The binder covered a stretch of β-sheet, along with the loops at its edges, on a carboxypeptidase regulatory-like domain-containing protein from Pirellulaceae. The starting design was a 70-residue minibinder that laid its first and third helices across this surface.

Target sequence: MLSRSIRMGLLVLATLVLCGCNAQDGLQRASVDGTVTVDGVPVEMGSITFIPTDGTIGPATGGKIVDGKYQIHASDGPVPGQHLVQIMGRRGTGKFKQEKLEGEIVNTEIIEEMVPKKYRGKSELKHKVQAGTNTLNFDLTTDD

Starting design: MDEDDFLDFFQYAIVFIDFSDDLELVEFLFVNAERIAYEFFKKFKSEESEKYAKSIIELLKRRYEKKLKR

A model of the two together, with the target as the first chain:
């Protein structure tokens, strides 16, 4: 009845329920929402990631960025504490190219510029996540 | 691949998995991202790289599983 396999399965399931559940047993994950722009232009499609750092213990979390906005619900959000923030995605360049379409010239925005490398994998963006609801807006720049 | 190349790959994989509707390609990318995360750890061999690789694998797995629940 209490075999190694059954006991291991029960412990794993119980741990997942306790660690992965919302606030039902006092475990608190925070929610985070906000905006992301590069030089004032919204990140059209991207991802924002919160990685615990500086003694904060918890899982990496994150969400999609769509039209410069992101929302991470508390059920899947970061634990309170210091996090490294990594942002990846693309934005409109504000530059246009001319294309021919059945004899007409149309202007199509070039959308291939990535979020600057300094905000991606080796990002130095850090924010302390508070318990409860956080609104964190990221106004990024291509300078330097 | 240097460290920057690994880190950029992981970020690109997250975005691709989130936004692609090609589930076969998403699965292919996830499997390869998991392997590359372990290569990252093996190459740089530090507590920080190990923690990062485990965090990214877990995050990618959640994003992939969320895609499948569609």
């Amino acid at each position: 009845m209490l075999s190694r396999s059954i006991r291991m399965g029960l412990l794993v399931l119980a741990t997942l329920v306790l660690c992965g559940c919302n606030a039902q047993d006092g475990l608190q994950r925070a929610s985070v929402d906000g905006t992301v722009t590069v030089d004032g232009v919204p990140v059209e499609m991207g991802s924002i990631t919160f990685i615990p750092t500086d003694g904060t213990i918890g899982p990496a979390t994150g969400g999609k960025i769509v039209d410069g906005k992101y929302q991470i619900h508390a059920s899947d959000g970061p634990v309170p504490g210091q996090h490294l923030v990594q942002i990846m995605g693309r934005r409109g360049t504000g530059k246009f190219k001319q294309e021919k379409l059945e004899g007409e010239i149309v202007n199509t925005e070039i959308i291939e510029e990535m979020v600057p490398k300094k905000y991606r994998g080796k990002s130095e963006l850090k924010h302390k996540v508070q318990a409860g609801t956080n609104t964190l807006n990221f106004d990024l720049t291509t300078d330097d | 691949m240097d460290e920057d190349d690994f880190l950029d790959f992981f970020q690109y994989a997250i975005v691709f998995i989130d936004f692609s509707d090609d589930l076969e390609l998403v699965e292919f990318l996830f499997v390869n991202a998991e392997r590359i995360a372990y290569e990252f750890f093996k190459k740089f061999k530090s507590e920080e790289s190990e923690k990062y690789a485990k965090s990214i694998i877990e995050l990618l797995k959640r994003r992939y599983e969320k895609k499948l629940k569609r």

All structures here were computed, and every effect on binding reflects a prediction of the interface, not a measurement. Each mutant was built on and compared with the parent sequence, meaning the best design up to that point.

The first mutant combined D to S at position 4, F to I at position 19 and R to S at position 62. In helix 1, D4 had formed a salt bridge with target K122, and F19 had lain against target M45, G46, K64 and V66. In helix 3, R62 had paired with target D76. The thing to know about this set is that it greatly weakened the predicted interaction. No reliable pose emerged. Two salt bridges and an aromatic contact had been removed at once, so no single mutation could be blamed.

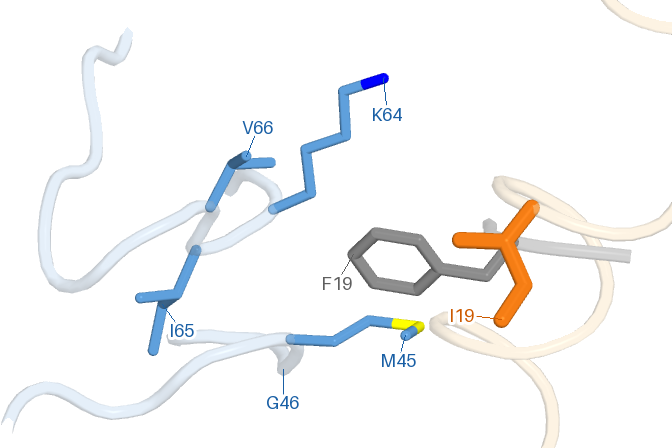
F to I at position 19 beside target M45, G46, K64 and V66, with the old side chain gray, the new one orange and target residues blue. Throughout, dashed lines are the polar contacts of just the one model drawn; the text follows the consensus of the predictions, so the two can differ.

The next mutant carried V to I at position 15, S to K at position 55 and L to Y at position 59. V15 had rested on target G46, S47 and M88, S55 had only grazed target A60, and L59 had contacted target T49 and T61. This variant showed better predicted binding and became the parent sequence. I15 kept the same partners, while K55 reached target P52 and hydrogen-bonded to the backbone of target G58. Y59 spread over target T49, A60, T61 and G62 and hydrogen-bonded to the backbone of target G63. The longer side chains probably made use of exposed backbone, though the credit belonged to the group.

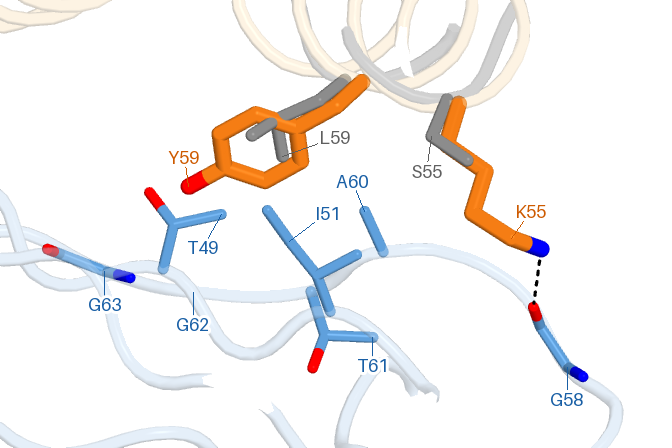
L to Y at position 59 and S to K at position 55, near target T49, G58, A60, T61, G62 and G63.

F to V at position 19 was tested alone, replacing the ring that covered target M45, G46, K64 and V66. Relative to the parent sequence, it made for a much poorer predicted binder. The complex could not be placed with confidence. Valine is hydrophobic but short, and probably could not span the patch.

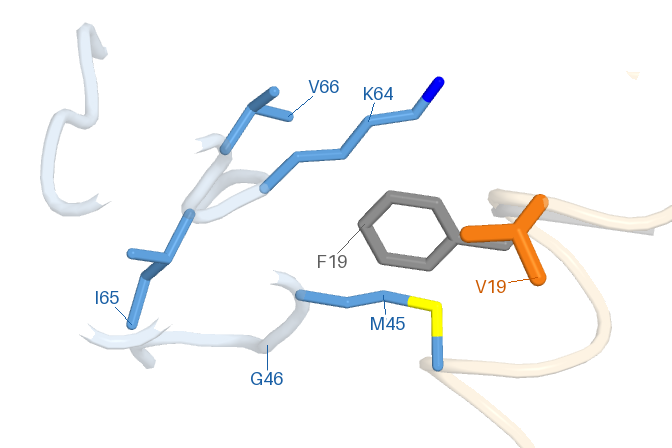
F to V at position 19, laid onto the earlier design's pose, with target M45, G46, K64 and V66.

Another mutant joined I to V at position 15, Y to F at position 52 and R to Q at position 63. I15 had touched target G46, S47 and M88. Y52 had packed against target I51 and Q86, hydrogen-bonding to the latter, and R63 had skimmed target G62 to K64. The combination was expected to weaken the complex severely. V15 retained only target M88, F52 scarcely reached its partners, and Q63 made no lasting contact. Binder Q11 also lost its hydrogen bond to target Q86. Thinner contact on both helices was the likely cause.

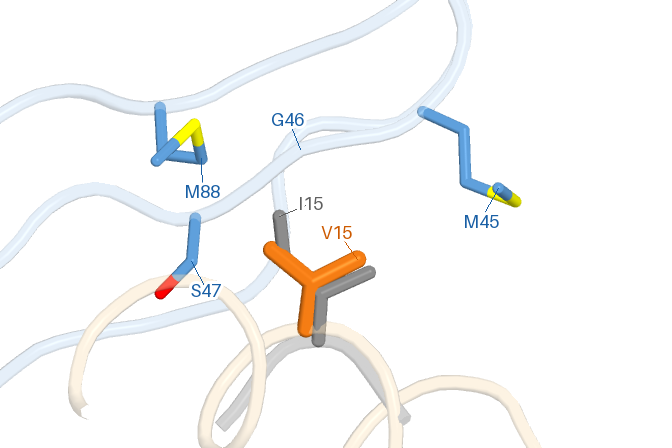
I to V at position 15, with target M45, G46, S47 and M88.

Y to H at position 12 altered a helix 1 residue that leaned on target M88. The main point about this mutation is that it sharply weakened the modelled interaction. It gave no dependable pose. Methionine sits well against aromatic faces, and the smaller, more polar histidine ring may have been a poor substitute.

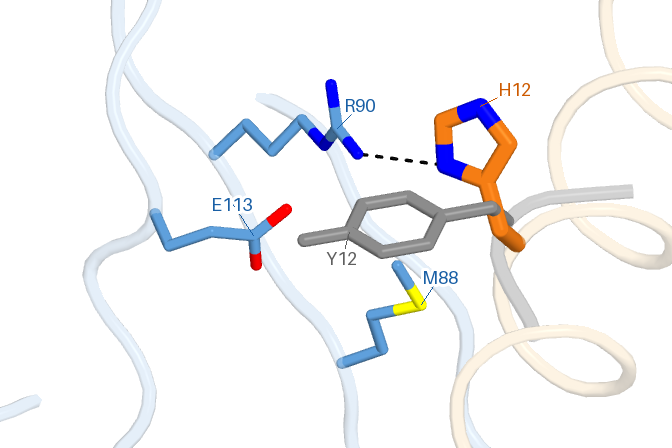
Y to H at position 12, near target M88, R90 and E113.

I to H at position 14, I to W at position 56 and K to R at position 66 came together. I14 had brushed target S47 and T49, I56 had brushed target I51, and K66 had formed a salt bridge with target D76. The variant showed essentially unchanged predicted binding and was not kept. H14 hydrogen-bonded to target S47, W56 settled against target T49 and I51, and R66 preserved the salt bridge. The added contacts brought no net benefit, though gains and costs could have cancelled.

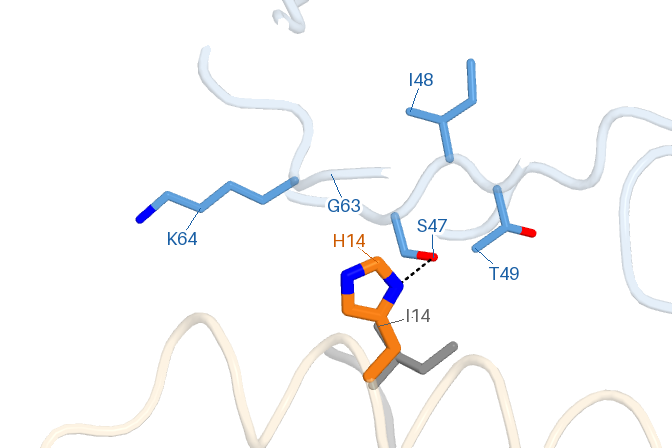
I to H at position 14, with target S47, T49, G63 and K64.

E to M at position 58 changed a helix 3 residue that had no persistent contact with the target. Compared with the parent sequence, the mutant was predicted to be an equivalent binder, and it was set aside. M58 found no steady partner either, which probably explained the indifference, although binder Y12 picked up target R90.

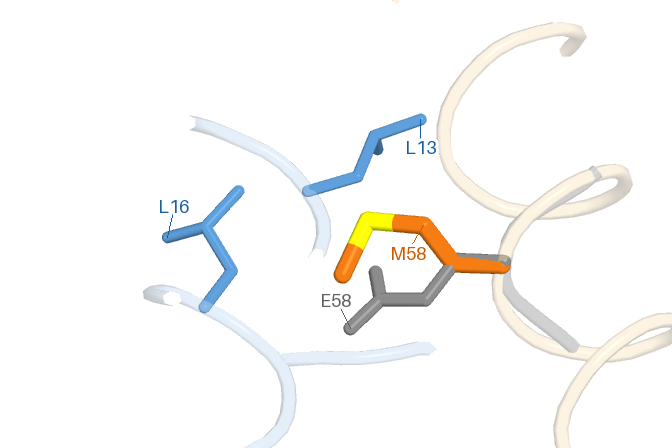
E to M at position 58, with the old binder laid onto the new pose and target L13 and L16 drawn.

Y to N at position 12 again replaced the ring resting on target M88. This mutation was expected to weaken the complex. N12 still touched target M88 and added a hydrogen bond to target R90, while binder Q11 lost its bond to target Q86. Together with the histidine result, this suggested that a polar contact could not replace tyrosine's broad face. The contacts did not explain why asparagine cost less than histidine.

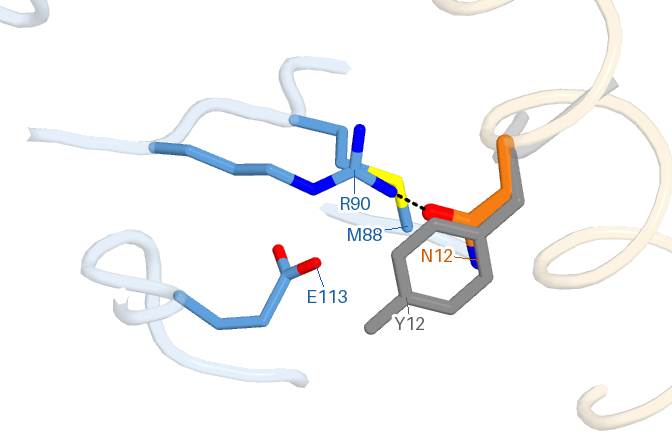
Y to N at position 12, near target M88, R90 and E113.

K to Y at position 51 changed another helix 3 residue without a steady target partner. What matters about this mutation is that it strengthened the predicted interaction, and it was carried into the parent sequence. Binder Y51 hydrogen-bonded to the backbone of target P52. Binder Y52 and Q11 both gave up their bonds to target Q86, turning to target T53 and the backbone of target G121, respectively. The tyrosine probably supplied a new anchor at the edge of the site, with the rest of the interface adjusting around it.

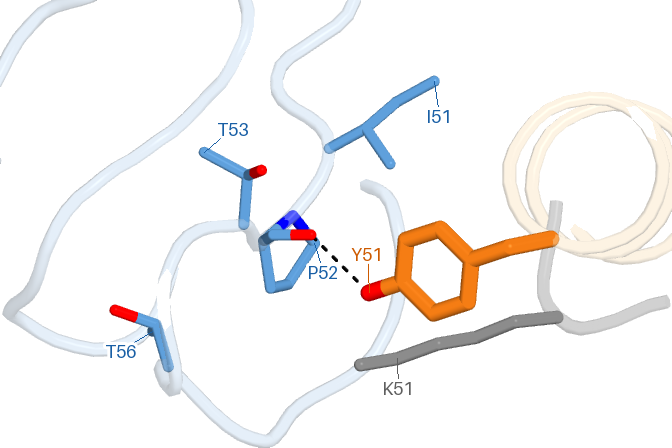
K to Y at position 51, with target I51, P52, T53 and T56.

I to H at position 56 replaced a side chain that by then packed against target T49, I51 and Q86. The variant showed poorer predicted binding. H56 kept target I51 and hydrogen-bonded to target Q86 but left target T49, and binder Y52 lost its bond to target T53. Since tryptophan had been tolerated in a combined mutant, polarity seemed a likelier problem than size.

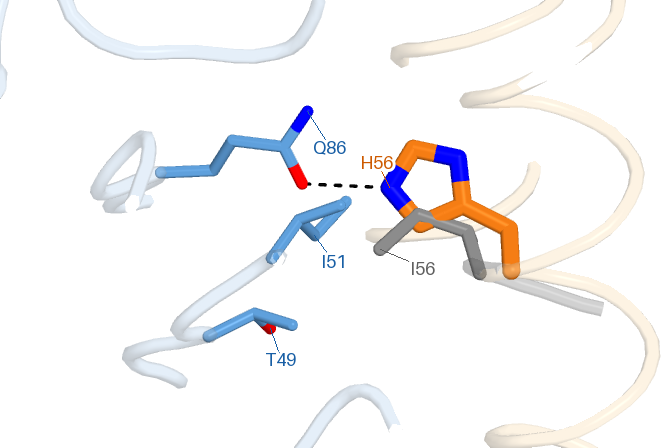
I to H at position 56, with target T49, I51 and Q86.

A helix 1 mutant combined D to E at position 4, D to E at position 5 and D to N at position 18. D4 had lightly touched target K117 and K122, D5 had no regular partner, and D18 had lain against target K64. Against the parent sequence, this was a far poorer binder in the prediction. E4 contacted target K117, E5 stayed free, and N18 hydrogen-bonded to target S47 and, through its backbone, to target K64. However, binder E3 and Q11 lost contacts with the target loop from R120 to K122. That loosening, or the charge removed beside target K64, may have contributed.

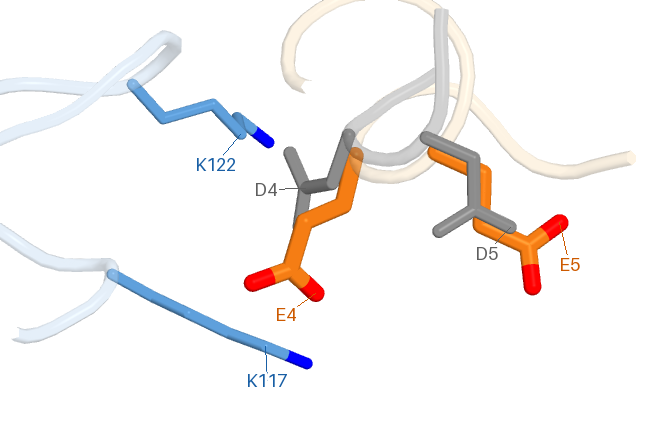
D to E at positions 4 and 5, with target K117 and K122.

F to L at position 19 put a branched aliphatic chain in place of the ring over target M45, G46, K64 and V66. It was expected to weaken the complex greatly. L19 reached only target M45. Every replacement tried here had been aliphatic and had fared badly, two of them in isolation, suggesting that the patch needed a wide, flat ring.

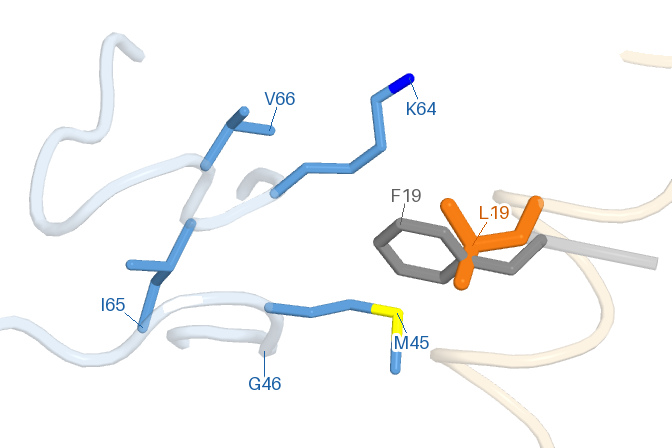
F to L at position 19, with target M45, G46, K64 and V66.

D to N at position 18 was then tested by itself, on the residue next to target K64. The thing to know here is that it weakened the predicted interaction. N18 again hydrogen-bonded to target S47 and K64, but binder Y59 lost its bonds to the backbone of target G62 and G63. Asparagine nearly matches aspartate in shape, so the negative charge probably mattered, even though no salt bridge with the lysine had been seen.

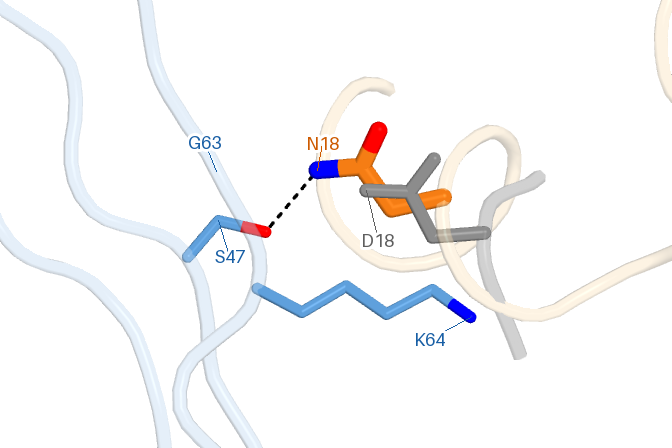
D to N at position 18, with target S47, G63 and K64.

I to F at position 15 enlarged the side chain sitting on target G46, S47 and M88. The variant showed poorer modelled binding. F15 extended to target M45, G89 and R90 but left target S47, while binder D8 came off target M88 and binder Q11 lost its bond to target G121. The ring may have shifted helix 1, so that touching more residues did not mean a better fit.

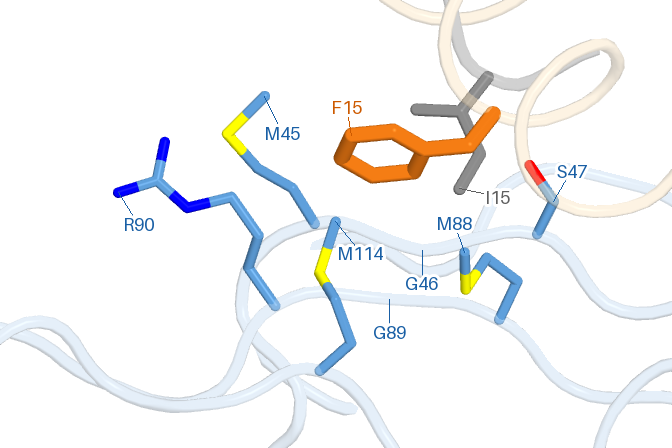
I to F at position 15, with target M45, G46, S47, M88, G89 and R90.

Y to L at position 59 restored the starting residue. Y59 had covered target T49, A60, T61 and G62 and hydrogen-bonded to the backbone of target G62 and G63. Relative to the parent sequence, the reversion gave a poorer predicted binder. L59 held only target A60 and T61 and made neither bond. This isolated the value of the tyrosine, probably because glycines leave backbone open to a flat ring with a hydroxyl.

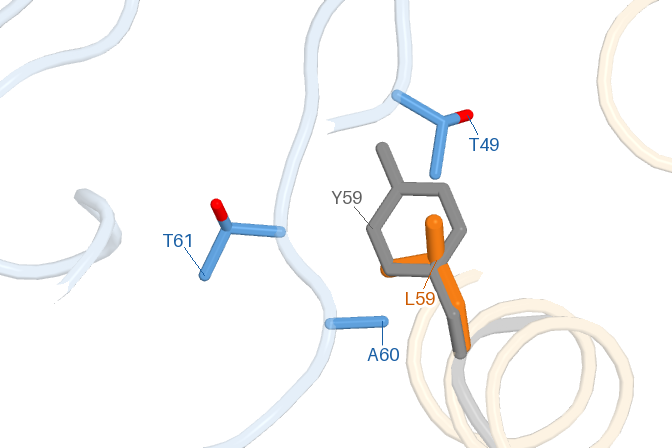
Y to L at position 59, with the old binder laid onto the new pose and target T49, A60 and T61 drawn.

D to N at position 5, Y to R at position 51 and Y to M at position 59 made up another mutant. D5 had been free of the target, Y51 had bonded to the backbone of target P52, and Y59 to that of target G62 and G63. The set was expected to weaken the complex. N5 and R51 had no stable partners, and M59 touched target T49, A60 and T61 without hydrogen bonds. The loss of both tyrosine anchors was the likely reason, though their shares could not be separated.

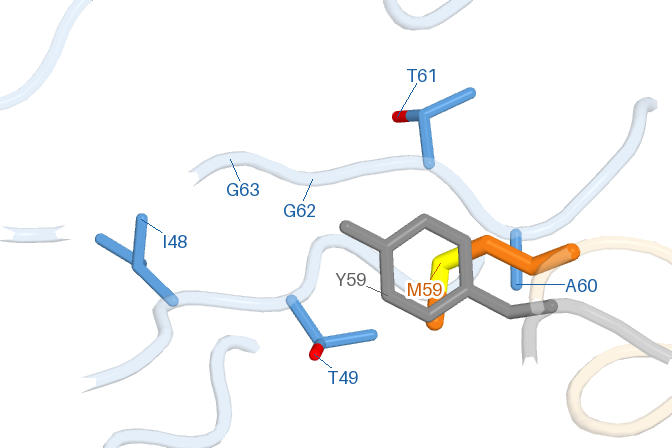
Y to M at position 59, with target T49, A60, T61, G62 and G63.

D to F at position 18 exchanged the acid beside target K64 for an aromatic ring. The key fact about this mutation is that it greatly weakened the predicted interaction. F18 contacted target S47, G63 and K64, but binder L7, D8 and Q11 each lost a contact farther along the helix. Bulk at this position may have displaced helix 1, adding to the cost of the missing charge.

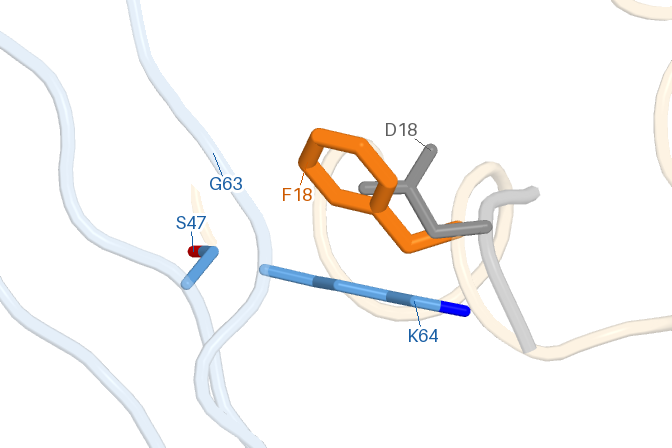
D to F at position 18, with target S47, G63 and K64.

L to F at position 7 changed the residue lying on target G121 and K122. The variant showed better predicted binding and became the parent sequence. F7 had the same two partners, and binder I56 lost its contact with target I51, so the contacts alone did not account for the gain. A ring may simply have lain better over the glycine and the aliphatic part of the lysine.

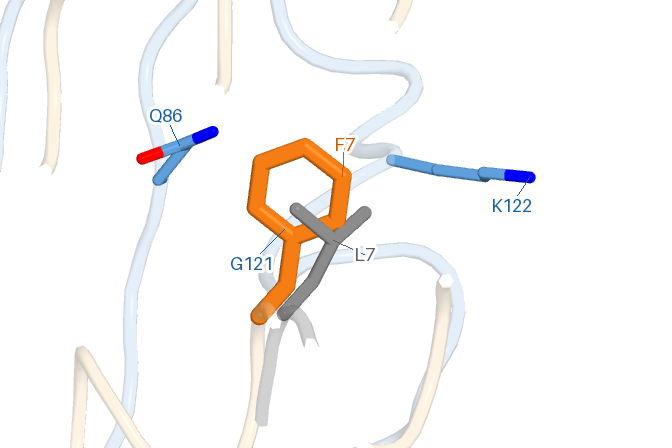
L to F at position 7, with target Q86, G121 and K122.

D to L at position 18 placed an aliphatic side chain where aspartate had met target K64. Compared with the parent sequence, it made a far poorer predicted binder. L18 still touched target K64 and bonded to it through its backbone, but binder D4 lost a salt bridge with target K117, and binder Q11 lost target R120 and G121. Every replacement here had removed the charge, and the two hydrophobic ones had cost more than asparagine alone, pointing to a preference for a small acid.

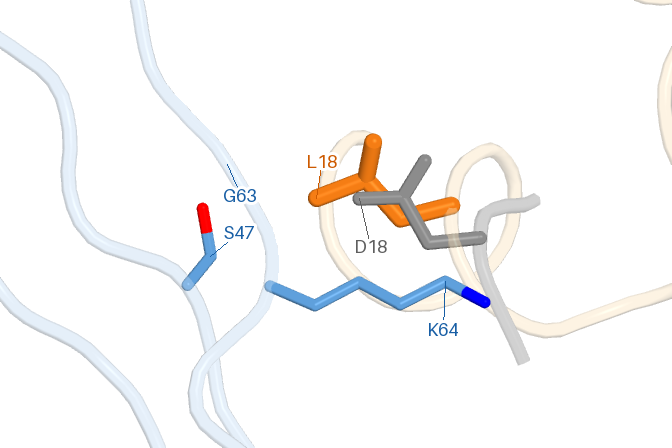
D to L at position 18, with target S47, G63 and K64.

The best design overall carried L to F at position 7, V to I at position 15, K to Y at position 51, S to K at position 55 and L to Y at position 59. It was predicted to bind far better than the starting design, with a confidently modelled interface.

Final design: MDEDDFFDFFQYAIIFIDFSDDLELVEFLFVNAERIAYEFFKKFKSEESEYYAKKIIEYLKRRYEKKLKR

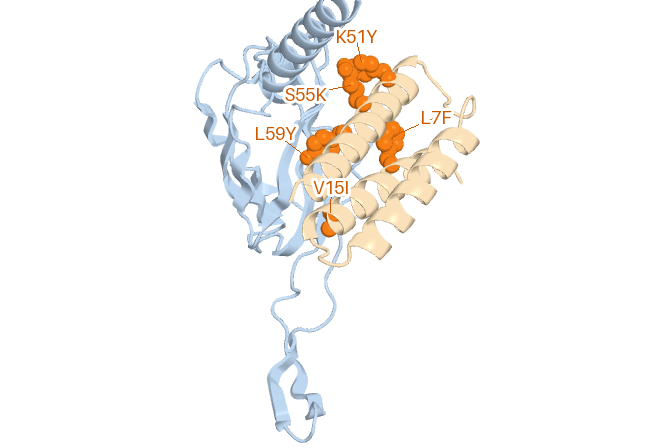
The whole final complex, with the target pale blue, the binder pale orange and the side chains that differ from the start as orange spheres.

On helix 1, the predictions favored aromatic rings at three places: F7 over target G121 and K122, Y12 against target M88, and F19 across target M45, K64 and V66. They also favored a medium-sized aliphatic residue, I15, over target G46, S47 and M88, and a small acid, D18, beside target K64. Binder E3, D4 and D8 paired with target K122, K117 and R120, respectively, though none was tested alone.

On helix 3, the predictions favored tyrosines that reached target backbone, Y51 at target P52 and Y59 at target G62 and G63, with a nonpolar residue at position 56 against target T49. Binder Y52 and K55 added hydrogen bonds to target T53 and G58, and binder K66 paired with target D76, but their individual worth was not established.

The changes to avoid, by these predictions, were aliphatic residues at binder positions 19 and 59, smaller polar ones at 12, histidine at 56, phenylalanine at 15, and loss of the acid at 18, especially to a hydrophobic side chain. New contacts at a mutated position often came with losses elsewhere, and on their own were a poor guide to predicted binding.